The target was a bacterial polymerase nucleotidyl transferase domain-containing protein.

Target sequence: MPVRSLNSPVLKWPDRVQVDGAVRAWAEQIGTTHDELLCAGYFGSYARDDWGVGSDIDLVLVVRESDKPFDRRALDFDATGLPVPAELLVYTQEEWRRLMDEAGRFARTLAAETVWVYVREPSAAQGPARISHRGSSRGRRGAGGTGRTDRSTPKA

Starting minibinder sequence: SDRGALEEVREIRSILEEKWEFLAEIFEENDPRAESALELVLPFIEDFKSLIGRAIANANDPDFRRQFLRYYRQQRFMRERLLAAREILNQ

Backbone model:
């Protein structure tokens, strides 16, 4: 038998291209089952392209409203199919507006880094504020390298 | 303390990352040491899991507990991949 291929992705931590594609497919699916979802994107090490072995995907979702406290909202969105562990931050539309108006360090990070992958189209379920944030602005490009360890913890 | 536990978890996580990078290179090159290298890393991931579990159980501050749970999810993904790699070697 020829030598087995050991360049299997099993030990190669998913790169940005793989994770971006998975998140986009995931967000599309979530949008079909969650009418309250207005926008979804990712930030953090994958958005900056400075991820490494063990890196999570940092997800931000904006929903029309929620009757759950902030800490419990992520439970509504099943991310177990993503190729890396997921951290989900779920803001209501009003909370998102307030966060952006206060413009603290975390808000500035989100504004600079977030790659928006889903924006709800106008439909029978009206979204009160269609925030079309095309994540064209990448604040900081990496040194062109990949595979950096990401120890950063997102701030709320 | 929660801070001390977090520092220990981060330190062990960093060491695990270095071991992982080496193991991935060995695995890619089809090196005959791949099996014994993997068998050295597997107990390390189990020790890491145990460390995190104790940190979660002893956590007093919700912010620290959240960070420990993040590390717990990371080790779970890593462990599953190491076990899958062992299956490949055993074929």

All structures and binding effects described here were computational predictions, not laboratory measurements.

The first design carried A84M in binder helix 3, where alanine only grazed target V10. Judged against the starting binder, its predicted hold on the target was neither firmer nor looser. Methionine packed against V10, but the added contact apparently offered little, and the starting binder remained the incumbent, the best design so far.

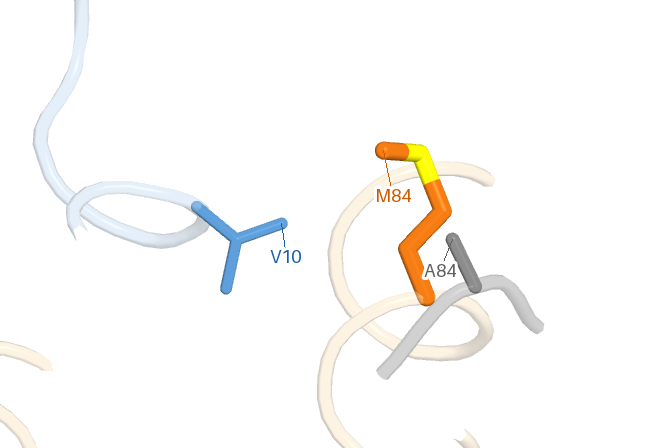
A84M beside target V10, with the old side chain in gray, the new one in orange and the target in blue. The close-ups each come from a single predicted structure, whose polar contacts are dashed; the discussion ignores those that don't recur across predictions.

In L23F/R70H/L89F, the replaced L23 had rested against target L11, R70 had formed salt bridges with target D56 and D58, and L89 had brushed target R4. The design was predicted to bind far less potently than the incumbent. The pose shifted, and although F23 still met L11, H70 scarcely reached D56 and F89 had no stable partner. The lost salt bridges were a likely cause, though no substitution was isolated here.

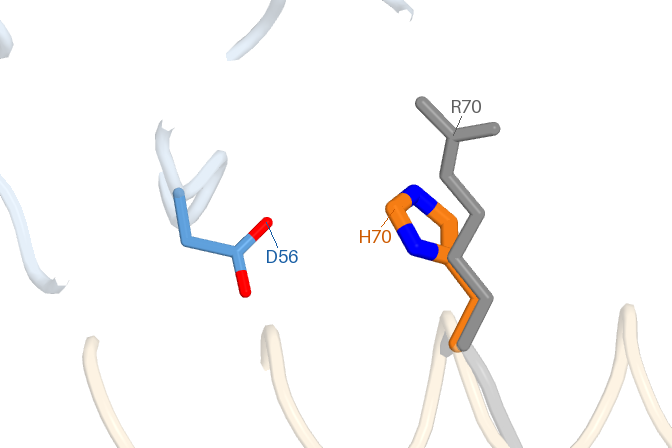
R70H near target D56, with the old binder laid onto the new pose.

R66P/R70L/I88L altered helix 3, where R66 had no lasting target contact, R70 paired with the two target aspartates, and I88 lay against target V10. Modelled engagement of the target waned sharply. L88 kept the V10 contact, while neither P66 nor L70 engaged the target. Removal of the charge pairs, proline's tendency to disrupt helices, or both could have been responsible.

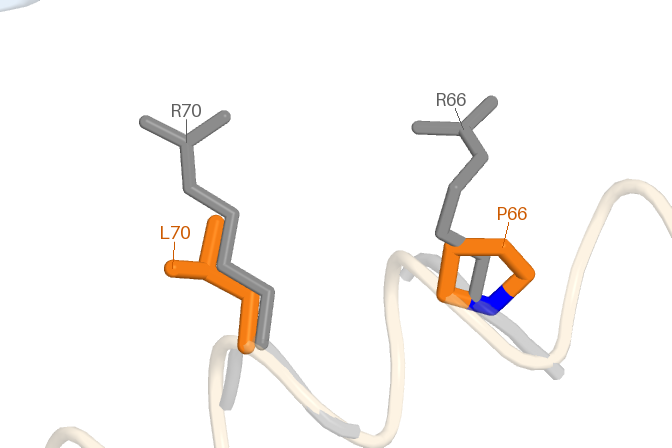
R70L and R66P, with the old binder laid onto the new pose and no target residue near enough to draw.

E17Q replaced a helix 1 glutamate that lightly touched target V53. The substitution made the binder stickier toward the target in the prediction, and this design became the incumbent. Q17 packed against V53 and hydrogen-bonded to its backbone, while binder R13 gave up its own bond there. A glutamine amide can donate a hydrogen bond to a backbone carbonyl, which a charged glutamate cannot, and this plausibly explained the gain.

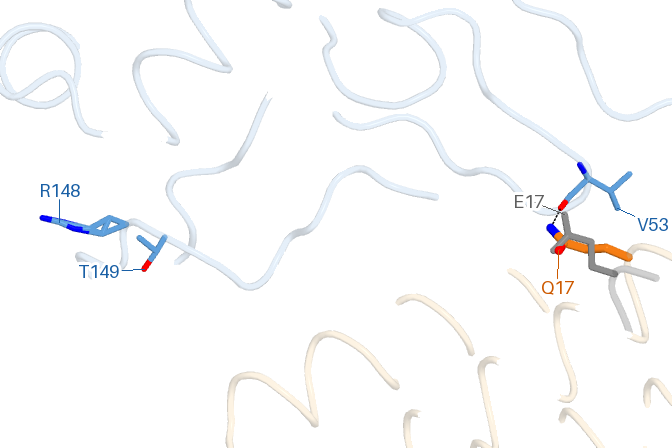
E17Q with target V53, R148 and T149.

L23D changed the helix 1 leucine that sat against target L11. Relative to the E17Q incumbent, the computed hold was far looser. D23 made no persistent target contact. A short, charged side chain was probably a poor neighbor for L11, offering little nonpolar surface and being costly to remove from water.

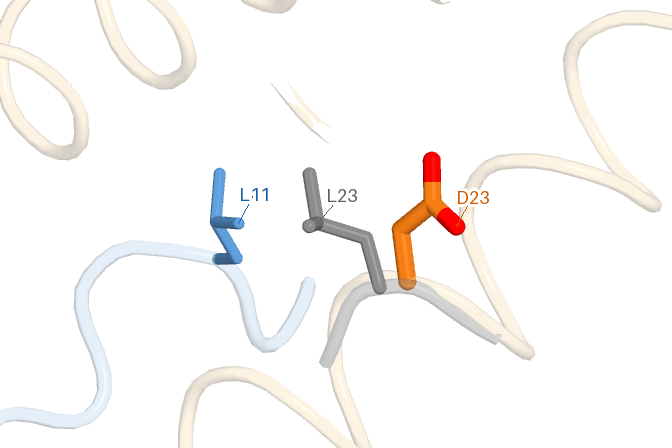
L23D with target L11.

Q74E changed a helix 3 glutamine that contacted target G54 and D56 and hydrogen-bonded to the latter. The substitution was expected to render the binder much less potent than the incumbent. E74 still lay against G54 but lost D56, most likely because a hydrogen-bond donor had become a carboxylate facing another carboxylate.

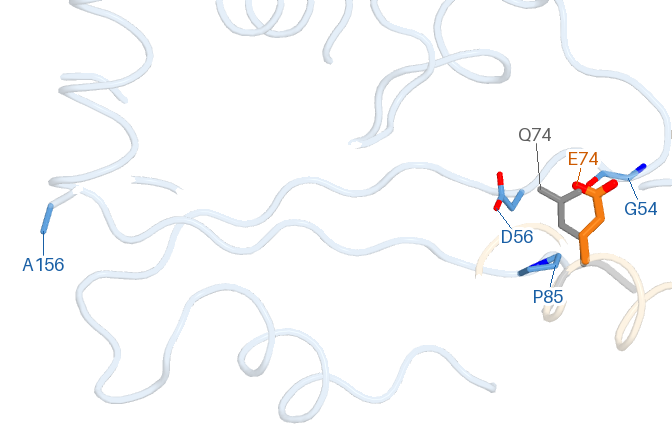
Q74E with target G54, D56, P85 and A156.

Y71F/Q74R/F77A replaced the same glutamine, together with Y71, which had no stable target contact, and F77, which covered target P83, V84 and P85. Predicted engagement intensified, and all three substitutions joined E17Q in the incumbent. R74 hydrogen-bonded to the backbone of target G54 and packed against D56, A77 retained only P85, and F71 stayed out of the interface. A positive side chain may have suited this acidic part of the target, but the gain could not be assigned to any one substitution.

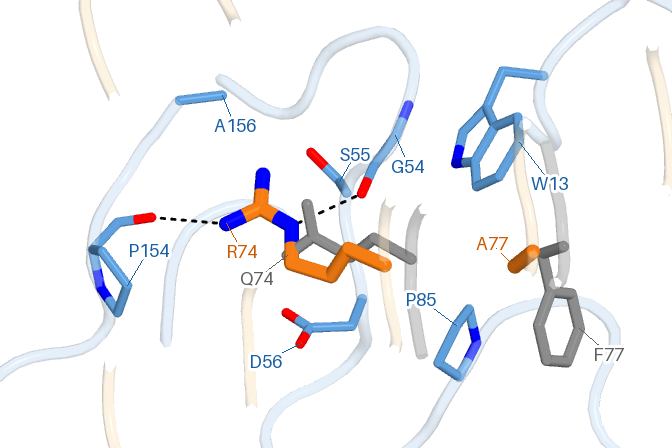
Q74R and F77A with target residues including W13, G54, S55, D56 and P85.

D63Y replaced a helix 3 aspartate that lacked a regular target partner. The modelled binder was no more or less sticky than the incumbent, which was retained. In a shifted pose, Y63 met target D150, and binder R13 hydrogen-bonded to target V53 and S55, while binder Q17 lost its backbone bond to V53. These gains and losses may have cancelled.

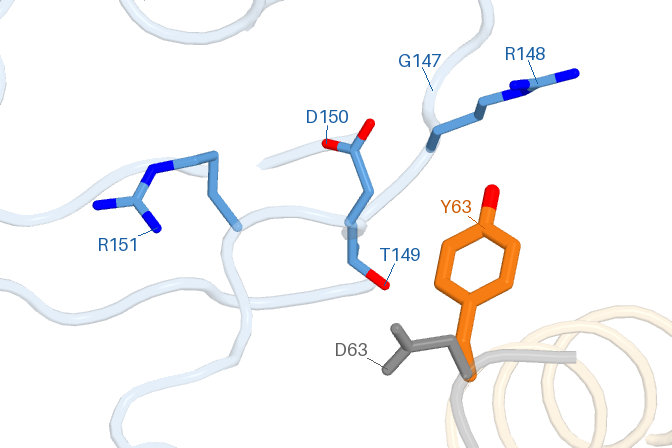
D63Y with target G147, R148, T149, D150 and R151.

In A24E/D63Y/E80P, the original A24 had nestled against target L11, whereas D63 and E80 had no consistent target contacts. The predicted hold was much looser than the incumbent's. The binder moved, E24 lay against target K12 instead of L11, and neither Y63 nor P80 engaged the target. Binder F27 and R81 also lost their packing with target V10 and P14, respectively. A charge beside L11 and a proline within helix 3 were both plausible causes.

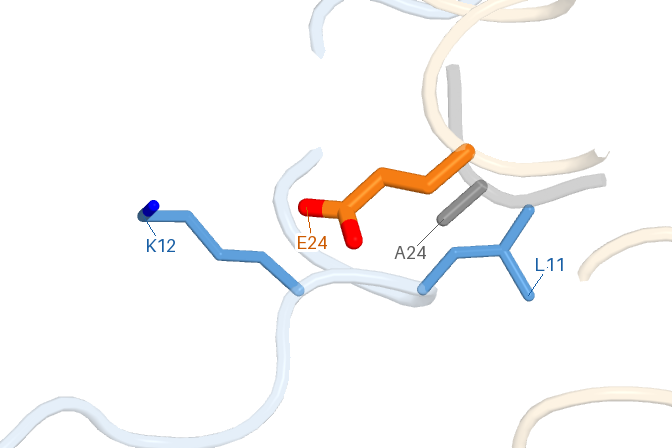
A24E with target L11 and K12.

E29A/D63Y/R76E changed three binder residues, none in sustained contact with the target. The design was computed to bind less potently than the incumbent. A29 skimmed target R4 and S5, and the other two found no partner. Binder Q17 and R74 lost their hydrogen bonds to the target backbone, although R74 gained a salt bridge with target D56. Contacts at the substituted positions did not explain the decline, which may have been indirect.

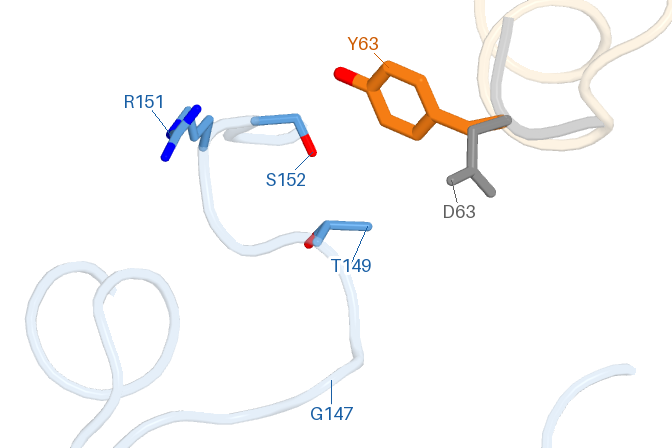
D63Y with target G147, T149, R151 and S152.

R70E reversed the charge of the arginine that bridged target D56 and D58 and leaned on target E87. Engagement waned steeply in the model. E70 held no target contact, the pose shifted, and binder Q17 and R74 again lost their bonds to the target backbone. Repulsion from the acidic cluster probably compounded the loss of the salt bridges.

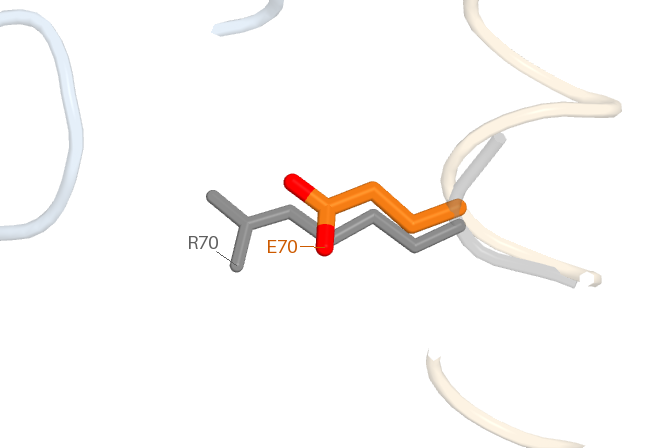
R70E, with the old binder laid onto the new pose and no target residue within drawing range.

I45M altered a helix 2 residue outside the interface. It left the binder's predicted stickiness about the same and was not kept. Methionine likewise made no regular target contact, consistent with a tolerated exchange of one hydrophobic side chain for another.

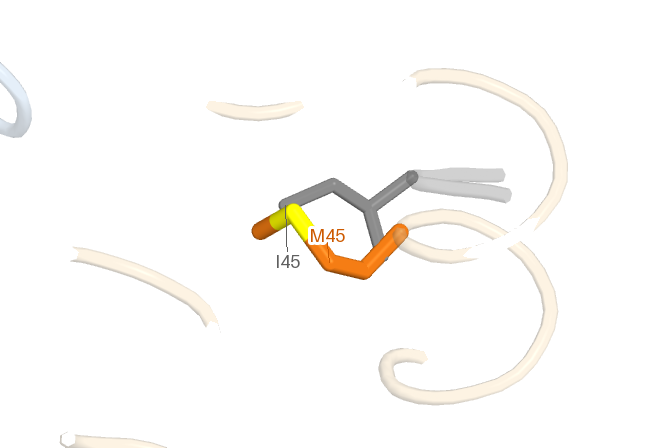
I45M, with no target residue close enough to be shown.

E28N replaced a helix 1 glutamate that, in the incumbent, only brushed target N7 and S8. The computed hold was neither firmer nor looser, and the incumbent stood. N28 made glancing contacts with target L6, N7 and S8, suggesting that neither side chain contributed much at this edge of the site.

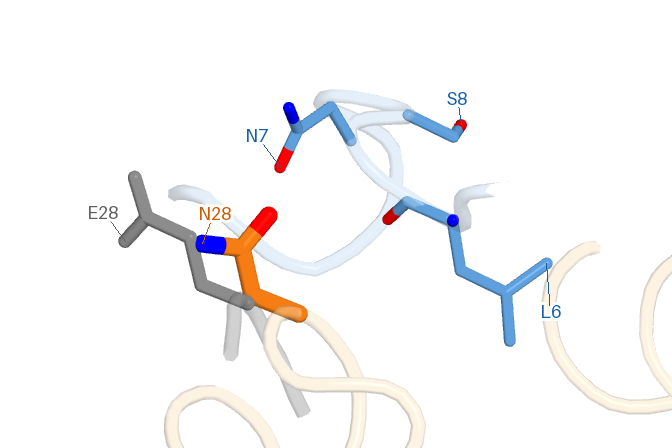
E28N with target L6, N7 and S8.

R73Y/R74T/I88A changed three interface residues in helix 3. R73 had formed a salt bridge with target E87, R74 had engaged target G54 and D56, and I88 had packed against target V10. The design was predicted to be far less potent at binding than the incumbent. In an altered pose, Y73 only grazed target P85, T74 touched G54, D56 and P85 without the backbone hydrogen bond, and A88 fell short of V10. Binder R66 paired with E87 instead, but apparently could not offset the combined polar and hydrophobic losses.

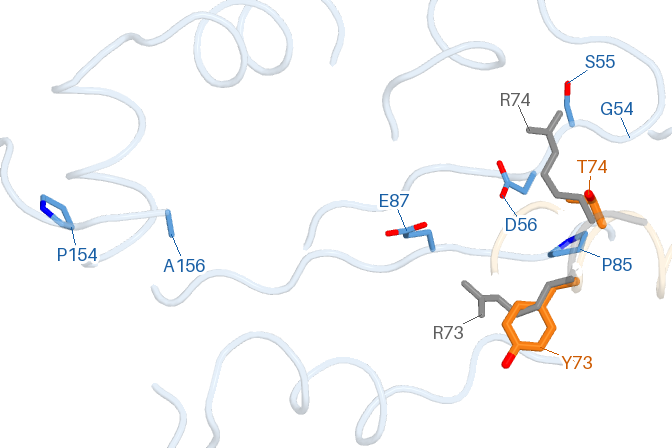
R74T and R73Y with target residues including G54, S55, D56, P85 and E87.

W20Y replaced the helix 1 tryptophan that hydrogen-bonded to the backbone of target L11 and packed among L11, W13 and V53. Predicted engagement persisted essentially unchanged, so the incumbent kept W20. Y20 preserved the hydrogen bond and the L11 and V53 contacts but lost W13, while binder E21 gained contact with V53. Another aromatic ring bearing a hydrogen-bond donor thus seemed able to fill the role.

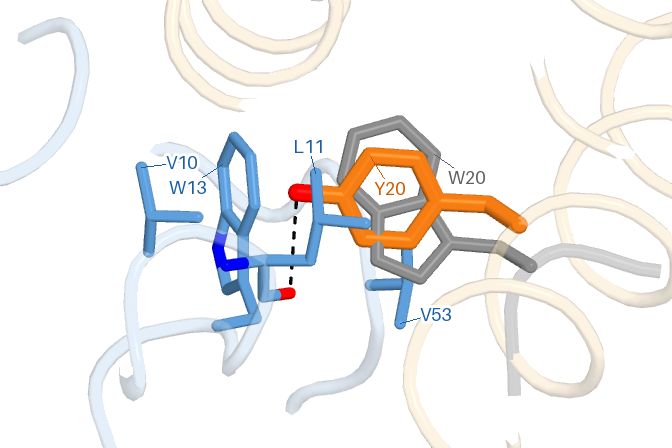
W20Y with target V10, L11, W13 and V53.

R70V put a small nonpolar residue in place of the arginine paired with target D56 and D58. In the prediction, the binder became far less sticky toward the target. V70 had no stable partner, the pose moved, and binder Q17 and R74 lost their bonds to the target backbone, even as binder R73 picked up D56. Since a neutral replacement also fared badly, the loss of arginine's long, positively charged side chain appeared damaging even without repulsion.

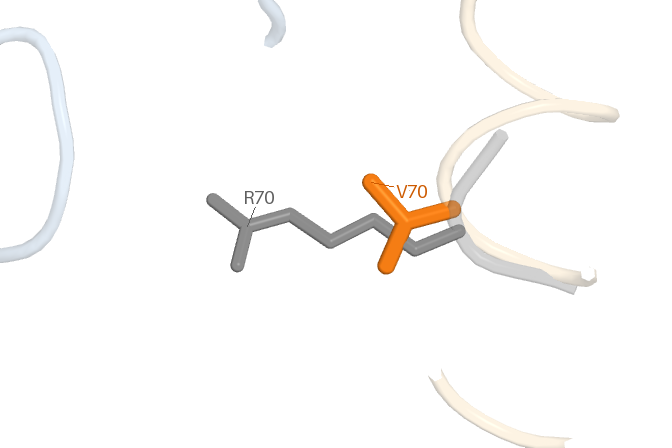
R70V, with the old binder laid onto the new pose and no target residue near enough to show.

The best design overall was E17Q/Y71F/Q74R/F77A. It had a confidently modelled interface and was predicted to bind far better than the starting binder.

Final sequence: SDRGALEEVREIRSILQEKWEFLAEIFEENDPRAESALELVLPFIEDFKSLIGRAIANANDPDFRRQFLRFYRRQRAMRERLLAAREILNQ

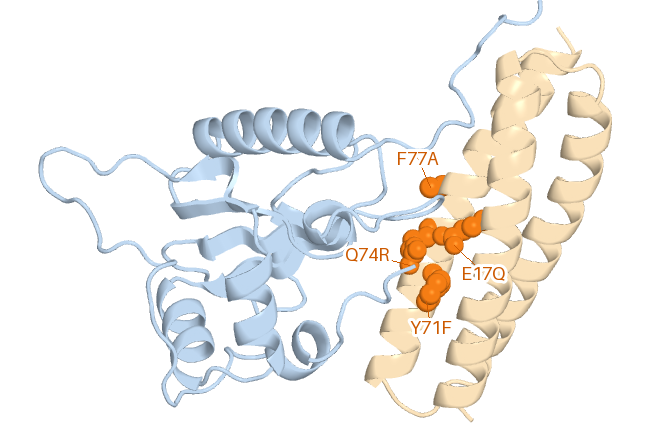
The whole final complex, with the target in pale blue, the binder in pale orange and the side chains that differ from the start as orange spheres.

The predictions favored a binder whose helix 3 presented positive side chains to target D56, D58 and E87. Arginine at binder position 70 had the clearest support, since every design that replaced it fared far worse. Arginines at 73 and 74 accompanied it, though their benefit was inferred from combined substitutions. On helix 1, glutamine was favored over glutamate at 17 for bonding to the backbone of target V53, and either tryptophan or tyrosine served at 20.

The favored interface also covered target V10, L11 and W13 with nonpolar side chains, supplied by binder L23, A24, F27, M78, A85 and I88, while binder R81 hydrogen-bonded to the backbone of target V10 and P83. Alanine sufficed at binder position 77 alongside F71 and R74, and the single substitutions at 28, 45, 63 and 84 brought no predicted gain. The predictions argued against acidic residues at binder positions 23, 70 and 74 and, less conclusively, against an acid at 24 or proline within helix 3.